# A minibinder on the helical face of a pentatricopeptide repeat protein

The surface we are covering is a row of helices on a pentatricopeptide repeat-containing protein from the IRL clade of legumes. It mixes hydrophobic patches with polar and charged side chains.

The target sequence: MSFLRYVVSVSISNSTSCSHSLQHFNDDVVDVVSLFNRMLRNKPTPPAIEFGKILGSLVKDKLYSIVVSLSHQMELTRVTPDFVTYNTLMNSLCHLGHITFSFSILEKILKRGYRPNAITLTTIIKGLCLKGHLHQALQFHDNVLAHRY

Our starting binder, 94 residues long: DEDEDDEYDDYYEAYREEEENEEDSERSREEREGHRDIWRLLREILRIMLSGGEDSPEAKEKLKEKKKEVEERLEKTDNPVVAKLYKDILEILQ

Folding the sequences together gives this model.
């Protein structure tokens, strides 16, 4: 499944679909998504840290698919994710089992001139471990140490 | 920048403080030392898991010991970056 199709699938999943999967947080999720989208329309656009706080709270509540959907909305409205938001997105994708998309975000981080930090790299290792790819996780770990990341 | 839950503020600041312009500060040194411990622990944990963690009582006990070590280190650190790294390890250890 391509990343775009995945994001469209999550975005098409309305409140009903979300409430079926995330029933404990349905009303709160609708409010948070509405707030986030209103912030994207504000003039001037709020600082990136304000978006990051909302995404972080969603991660704390394990609402990973919502994080991915809202991060895509940021890109559609040309609100550039900061380094923290990219790491939060990577973490969410790893938890959803989409480790290939997490590597694509790592590539974006590198192309934008950011230097992956230890948190960025342990997020990938965690995602590989959660997917059961322990040999790949060890190989990634050893490769990182050989290149001082 | 309103006061929020202390836990979230530490979380966000951990991600934000990864800048390369203060390599010789005491905070940066603590982060390097913590990073070295993290990489050592990760390698040890991954090797234990690969040796048959779910199938071996000895490996399970070693992982339990590593989990306890990580929890103790997490309690001792007040550096948000190092704390986040230990929390990631705990998620791996379940």
């Amino acid at each position: 499944m391509s990343f775009l199709r995945y994001v469209v699938s999550v975005s098409i999943s309305n409140s009903t679909s979300c409430s079926h999967s995330l029933q404990h947080f349905n009303d709160d999720v609708v409010d948070v998504v509405s707030l986030f989208n209103r912030m994207l329309r504000n003039k001037p656009t709020p600082p990136a840290i304000e978006f990051g706080k909302i995404l972080g709270s969603l991660v704390k509540d394990k609402l990973y698919s919502i994080v991915v959907s809202l991060s895509h909305q940021m890109e559609l409205t040309r609100v550039t994710p900061d380094f923290v938001t990219y790491n939060t997105l990577m973490n969410s994708l790893c938890h959803l089992g989409h480790i290939t998309f997490s590597f694509s975000i790592l590539e974006k981080i590198l192309k934008r001139g950011y230097r992956p930090n230890a948190i960025t790299l342990t997020t990938i290792i965690k995602g590989l471990c959660l997917k059961g790819h322990l040999h790949q996780a060890l190989q990634f770990h050893d490769n990182v140490l050989a290149h001082r990341y | 920048d309103e006061d929020e839950d202390d836990e979230y503020d530490d979380y966000y600041e951990a991600y934000r403080e990864e800048e390369e312009n203060e390599e010789d500060s005491e905070r940066s040194r603590e982060e390097r030392e913590g990073h070295r411990d993290i990489w050592r622990l990760l390698r040890e944990i991954l090797r234990i898991m690969l040796s048959g963690g779910e199938d071996s009582p000895e490996a399970k006990e070693k992982l339990k010991e590593k989990k306890k070590e990580v929890e103790e280190r997490l309690e001792k650190t007040d550096n948000p970056v190092v704390a986040k790294l230990y929390k990631d390890i705990l998620e791996i250890l379940q």

Every structure and binding effect here is predicted, and nothing is measured.

The binder's first helix lays Y8, Y12 and Y15 on the region around target V84, then runs W39, L42 and L46 past target I125, L138 and H141. Its third helix meets target I119, T122 and K126. In each round, a script makes replacements in the best binder so far, which we call the reference.

## The two contact helices

Round one changes Y to H at position 15 and I to F at position 92. Together, they appear to disfavor binding strongly. Histidine gives up the tyrosine's packing on target V84, N87 and I119, while phenylalanine keeps target C129 but loses K126. Either loss could be responsible.

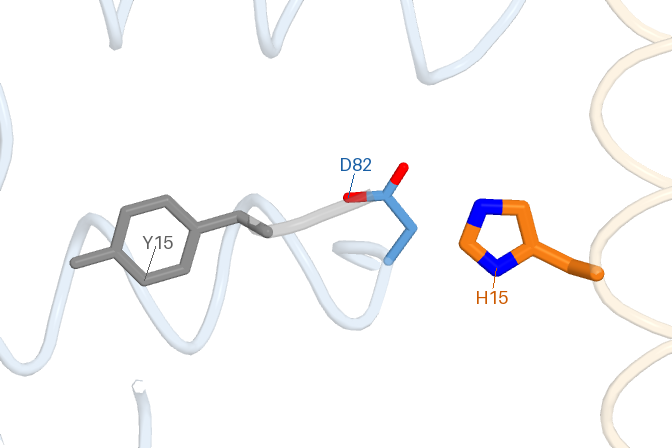
Y to H at position 15 near target D82, with the old binder laid onto the new pose; close-ups show old side chains gray, new ones orange and target residues blue. These views use one predicted model apiece and draw its polar contacts as dashes; the text follows the consensus of the predictions, so the two can differ.

Round two brings A to Y at position 14, R to M at 16, E to Q at 20 and R to K at 43. The set is predicted to be neutral for binding. Lysine preserves the arginine's packing on target H141 and its salt bridge to D142. The new tyrosine settles against target I119, with no evident overall gain.

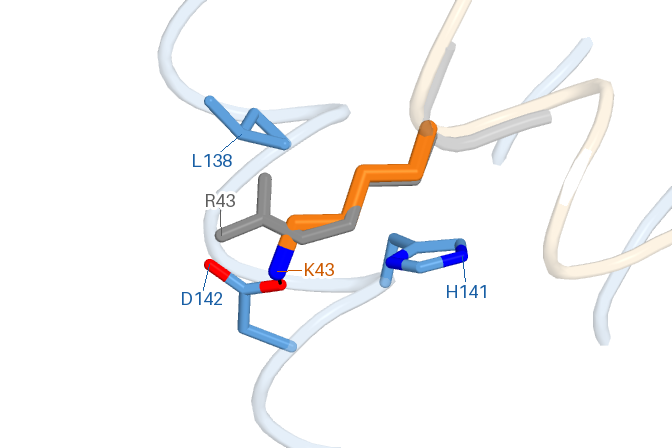
R to K at position 43, with target L138, H141 and D142.

Round three tries L to I at position 46 and I to M at 92. According to the structural model, these leave binding essentially unaffected. Both hydrophobic replacements keep their predecessors' partners. Isoleucine also reaches target C129, while binder L50 slips off target L138.

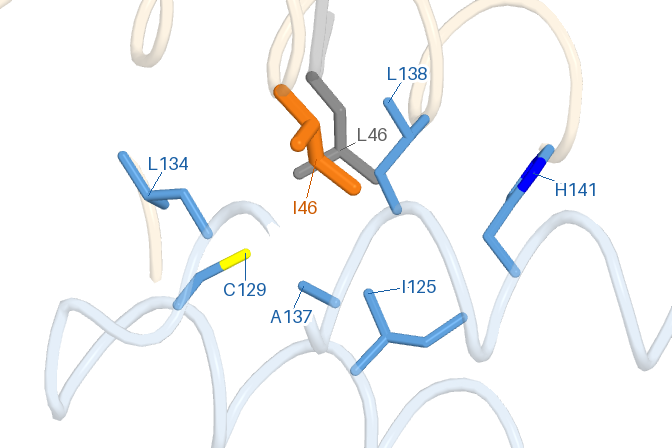
L to I at position 46, among target I125, C129, A137 and L138.

Round four combines Y to Q at position 11, E to I at 18, I to L at 38 and L to A at 46. This variant is predicted to bind much more weakly than the reference. Glutamine gains hydrogen bonds to target N91 and T123, and the new I18 and L38 find packing partners. But alanine cannot reach target A137, the pose shifts, and binder W39 loses its backbone hydrogen bond to target H141. Shrinking position 46 may undermine this patch.

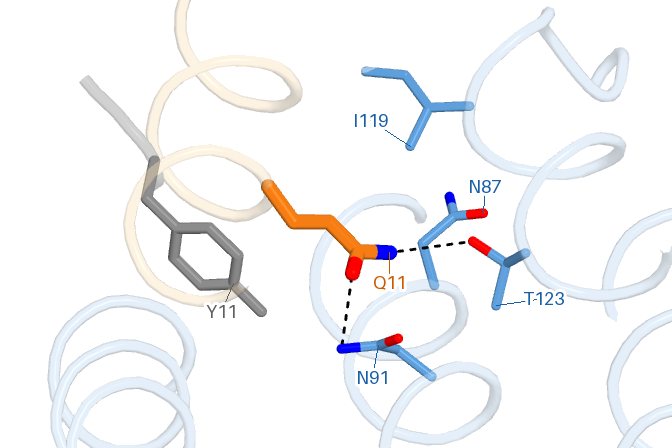
Y to Q at position 11, with target N87, N91, I119 and T123 and the old binder laid onto the new pose.

In round five we have E to M at position 2, E to S at 7, Y to R at 12 and L to K at 85. These seem highly unfavorable to predicted binding, and no reliable arrangement of the complex emerges. Y12 packs on target I49, G52 and V84 in the reference, and L85 on target A118, I119 and T122. Putting charges on these largely nonpolar spots is a plausible cause.

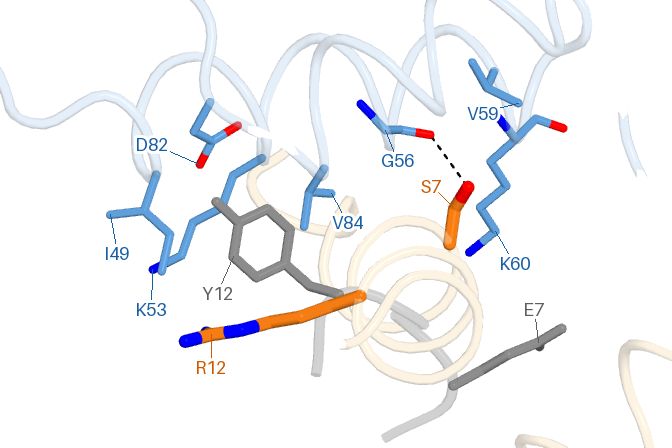
Y to R at position 12 and E to S at 7, with target residues including I49, K53, K60 and V84.

Round six makes D to T at position 1, Y to M at 12, L to G at 42 and E to Q at 91. Taken together, they appear to disfavor binding heavily, and the pose moves. Methionine retains only target V84. Glycine, a poor helix former, abandons the leucine's packing on target I125. Glutamine trades a salt bridge to target K126 for a hydrogen bond and loses the bond to H95.

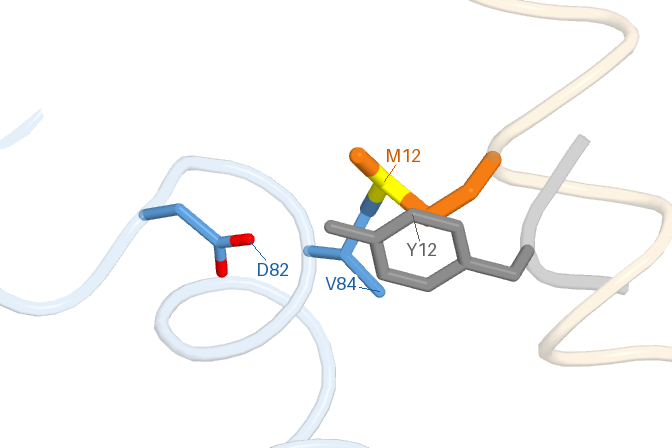
Y to M at position 12 beside target D82 and V84, with the old binder laid onto the new pose.

## Around target K126 and L134

Round seven introduces E to W at position 18, L to Y at 50, D to Y at 88 and E to Y at 91. The combination is predicted to be very unfavorable for binding, and the binder's placement becomes uncertain. Both acids that pair with target K126 give way to bulky rings, so lost salt bridges and crowding are possible explanations.

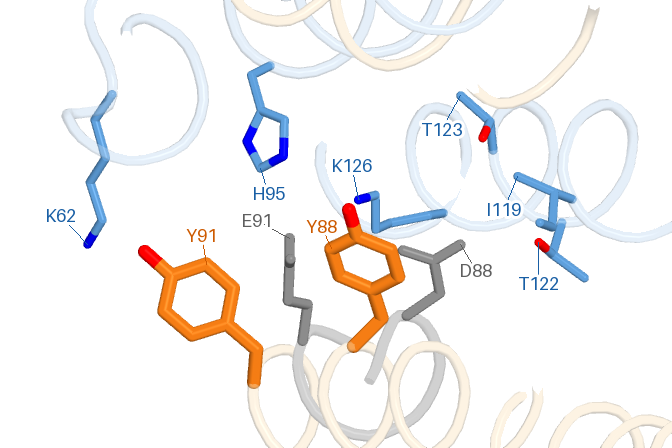
D to Y at position 88 and E to Y at 91, laid onto the earlier pose near target H95, T122 and K126.

Round eight changes L to A at position 50 and D to N at 88. According to the model, the pair increases binding. Asparagine gives up the salt bridge to target K126, but hydrogen-bonds to both K126 and T122. Alanine keeps target L134 and releases H135 and L138, while binder L46 gains target I125 and H141. Perhaps the smaller side chain lets the helix settle closer, though we cannot divide the credit. This becomes the reference.

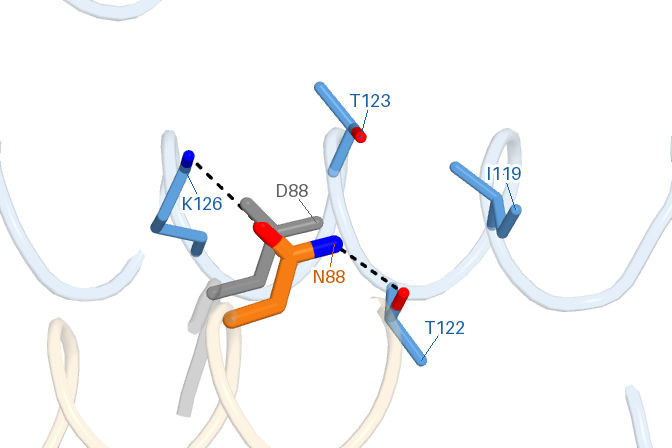
D to N at position 88, with target I119, T122, T123 and K126.

## The first helix, facing target V84 and H141

Round nine tries E to L at position 7 and Y to Q at 15. The variant is expected to bind about as well as the reference, in which neither position holds a stable contact. In a shifted pose, glutamine packs on target F83 and V84 and hydrogen-bonds to N117, while binder E22 pairs with target R115. More contacts need not mean a better prediction.

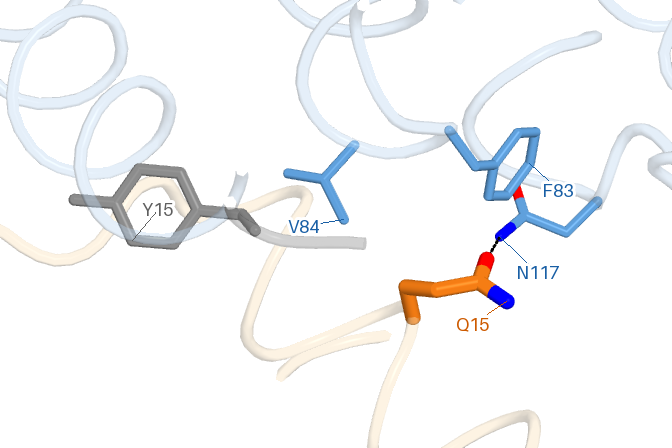
Y to Q at position 15 near target F83, V84 and N117, with the old binder laid onto the new pose.

Round ten pairs Y to M at position 15 with R to Q at 43. These seem inconsequential for predicted binding. The pose moves again, and methionine finds target F83, V84 and N117. Glutamine loses target L138 but keeps H141 and hydrogen-bonds to D142, suggesting that a polar partner there can do without a charge.

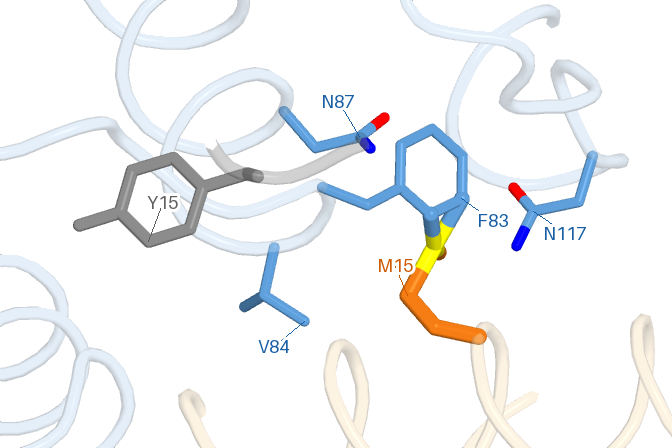
Y to M at position 15 near target F83, V84, N87 and N117, with the old binder laid onto the new pose.

Round eleven makes E to R at position 4 and E to M at 7. Together, they appear to be binding-neutral. Although the pose shifts, neither position engages the target consistently before or after.

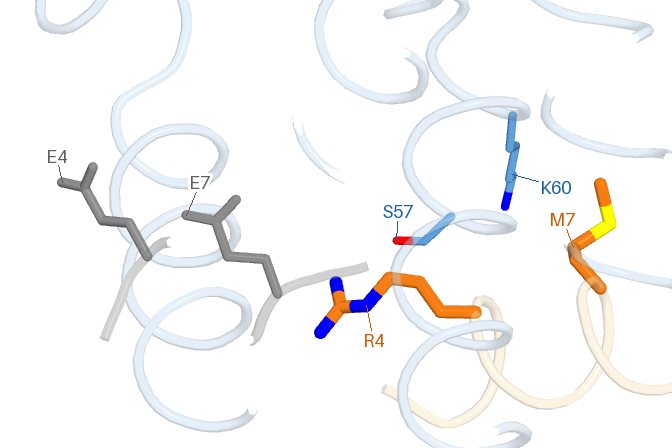
E to M at position 7 and E to R at 4 near target S57 and K60, with the old binder laid onto the new pose.

Round twelve changes E to L at position 18 and L to K at 42. The pair is predicted to be severely unfavorable for binding, with no dependable pose. In the reference, E18 has no regular partner, whereas L42 rests on target I125 and H141. Burying a charge there is the likelier problem.

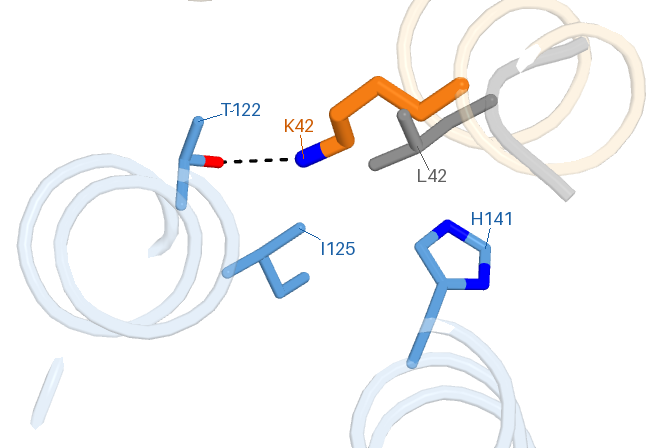
L to K at position 42, with target T122, I125 and H141.

Round thirteen combines E to M at position 4, E to R at 7, E to S at 19 and L to F at 42. In the model, they decrease binding sharply. The first three hardly engage the target. Phenylalanine keeps target I125 and swaps H141 for T122, while binder R43, L46 and A50 lose target L138, I125 and L134, respectively. The ring may wedge the helix away, so hydrophobicity alone seems insufficient.

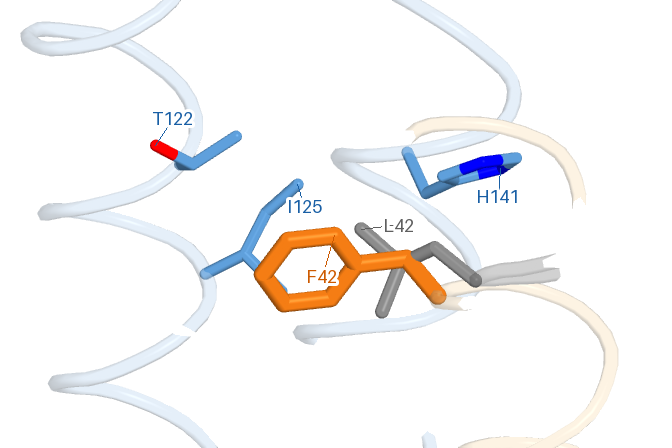
L to F at position 42, with target T122, I125 and H141.

Round fourteen brings Y to W at position 11, Y to T at 15, E to H at 23 and W to I at 39. The variant is predicted to bind about as effectively as the reference. Isoleucine loses the tryptophan's packing on target A118, L121, T122 and I125, but keeps H141 and L145 and adds Y149. In the shifted pose, binder W11 and T15 both reach target V84, which may compensate.

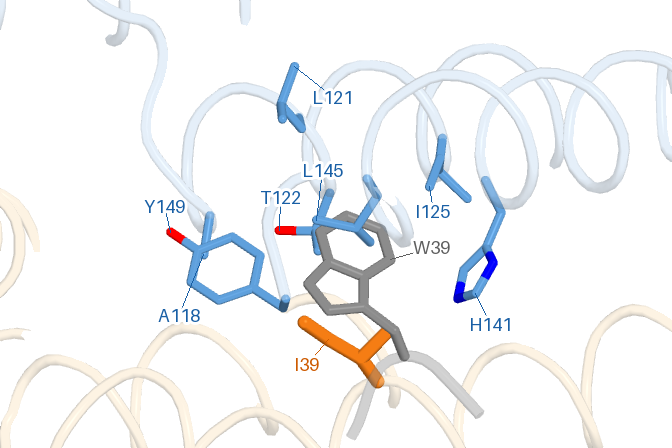
W to I at position 39, with target residues including I125, H141, L145 and Y149.

## The third helix and the flanks

Round fifteen makes Y to V at position 11, E to W at 19, R to W at 32 and N to T at 88. These seem unfavorable to predicted binding. The tryptophans find target Y114, L121 and V144, and a like-charge pairing with target R148 disappears. However, the pose shifts, and threonine only packs on target T122 and K126. Losing the asparagine's hydrogen bonds may outweigh the gains.

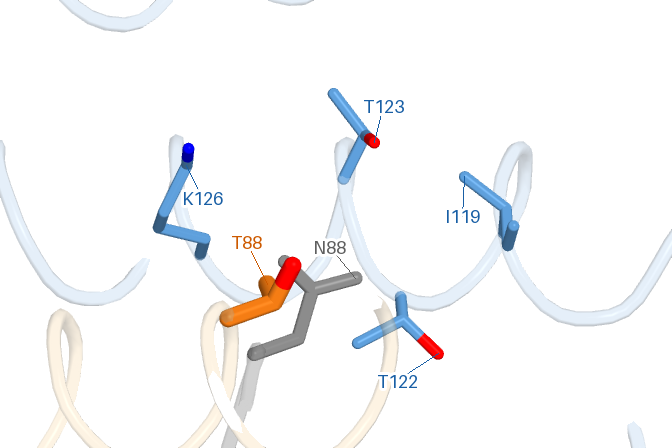
N to T at position 88, with target I119, T122, T123 and K126.

Round sixteen changes Y to Q at position 11, Y to N at 15, R to L at 47 and E to D at 91. Taken together, they appear to favor binding. Positions 11 and 15 stay disengaged, leucine takes over the arginine's packing on target L138, and aspartate keeps the salt bridge to target K126. Leucine is a natural partner for L138, but these nearly unchanged contacts do not explain the gain. All four replacements carry forward.

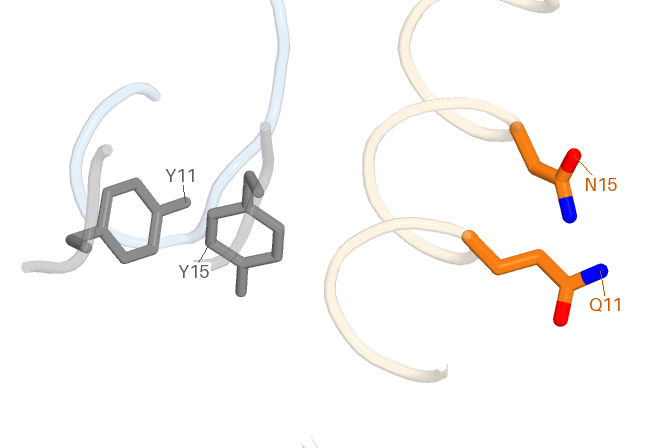
Y to N at position 15 and Y to Q at 11, with the old binder laid onto the new pose and no target residue close enough to draw.

## What this surface asks for

The best design keeps the replacements from rounds eight and sixteen. It has a confidently modelled interface and is predicted to bind better than the start.

Its sequence: DEDEDDEYDDQYEANREEEENEEDSERSREEREGHRDIWRLLREILLIMASGGEDSPEAKEKLKEKKKEVEERLEKTDNPVVAKLYKNILDILQ

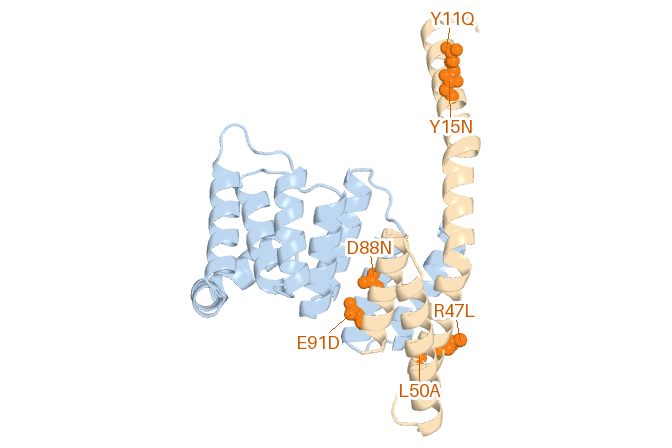
The final complex, with the target pale blue, the binder pale orange and side chains that differ from the start as orange spheres.

Since replacements always come in groups, our lessons about single positions are inferences. The predictions favor a hydrophobic strip of binder W39, L42, L46, L47 and M49 against target I125, L134, L138 and H141, with a small alanine at position 50. Position 43 accepts arginine, lysine or glutamine opposite target D142.

On the third helix, they favor hydrophobic V81 and L85 against target I119, and isoleucine or methionine at 92 against target C129. Between these, asparagine at 88 hydrogen-bonds to target T122, T123 and K126, and an acid at 91 pairs with K126.

They argue against glycine, lysine or phenylalanine at 42, alanine at 46, a charge at 85, and aromatic rings at 88, 91 or 92. Binder Y12 and E18 make no lasting contact in the final model, yet every variant replacing either fares poorly, so both merit caution. Extra contacts from the early part of the first helix bring no predicted gain.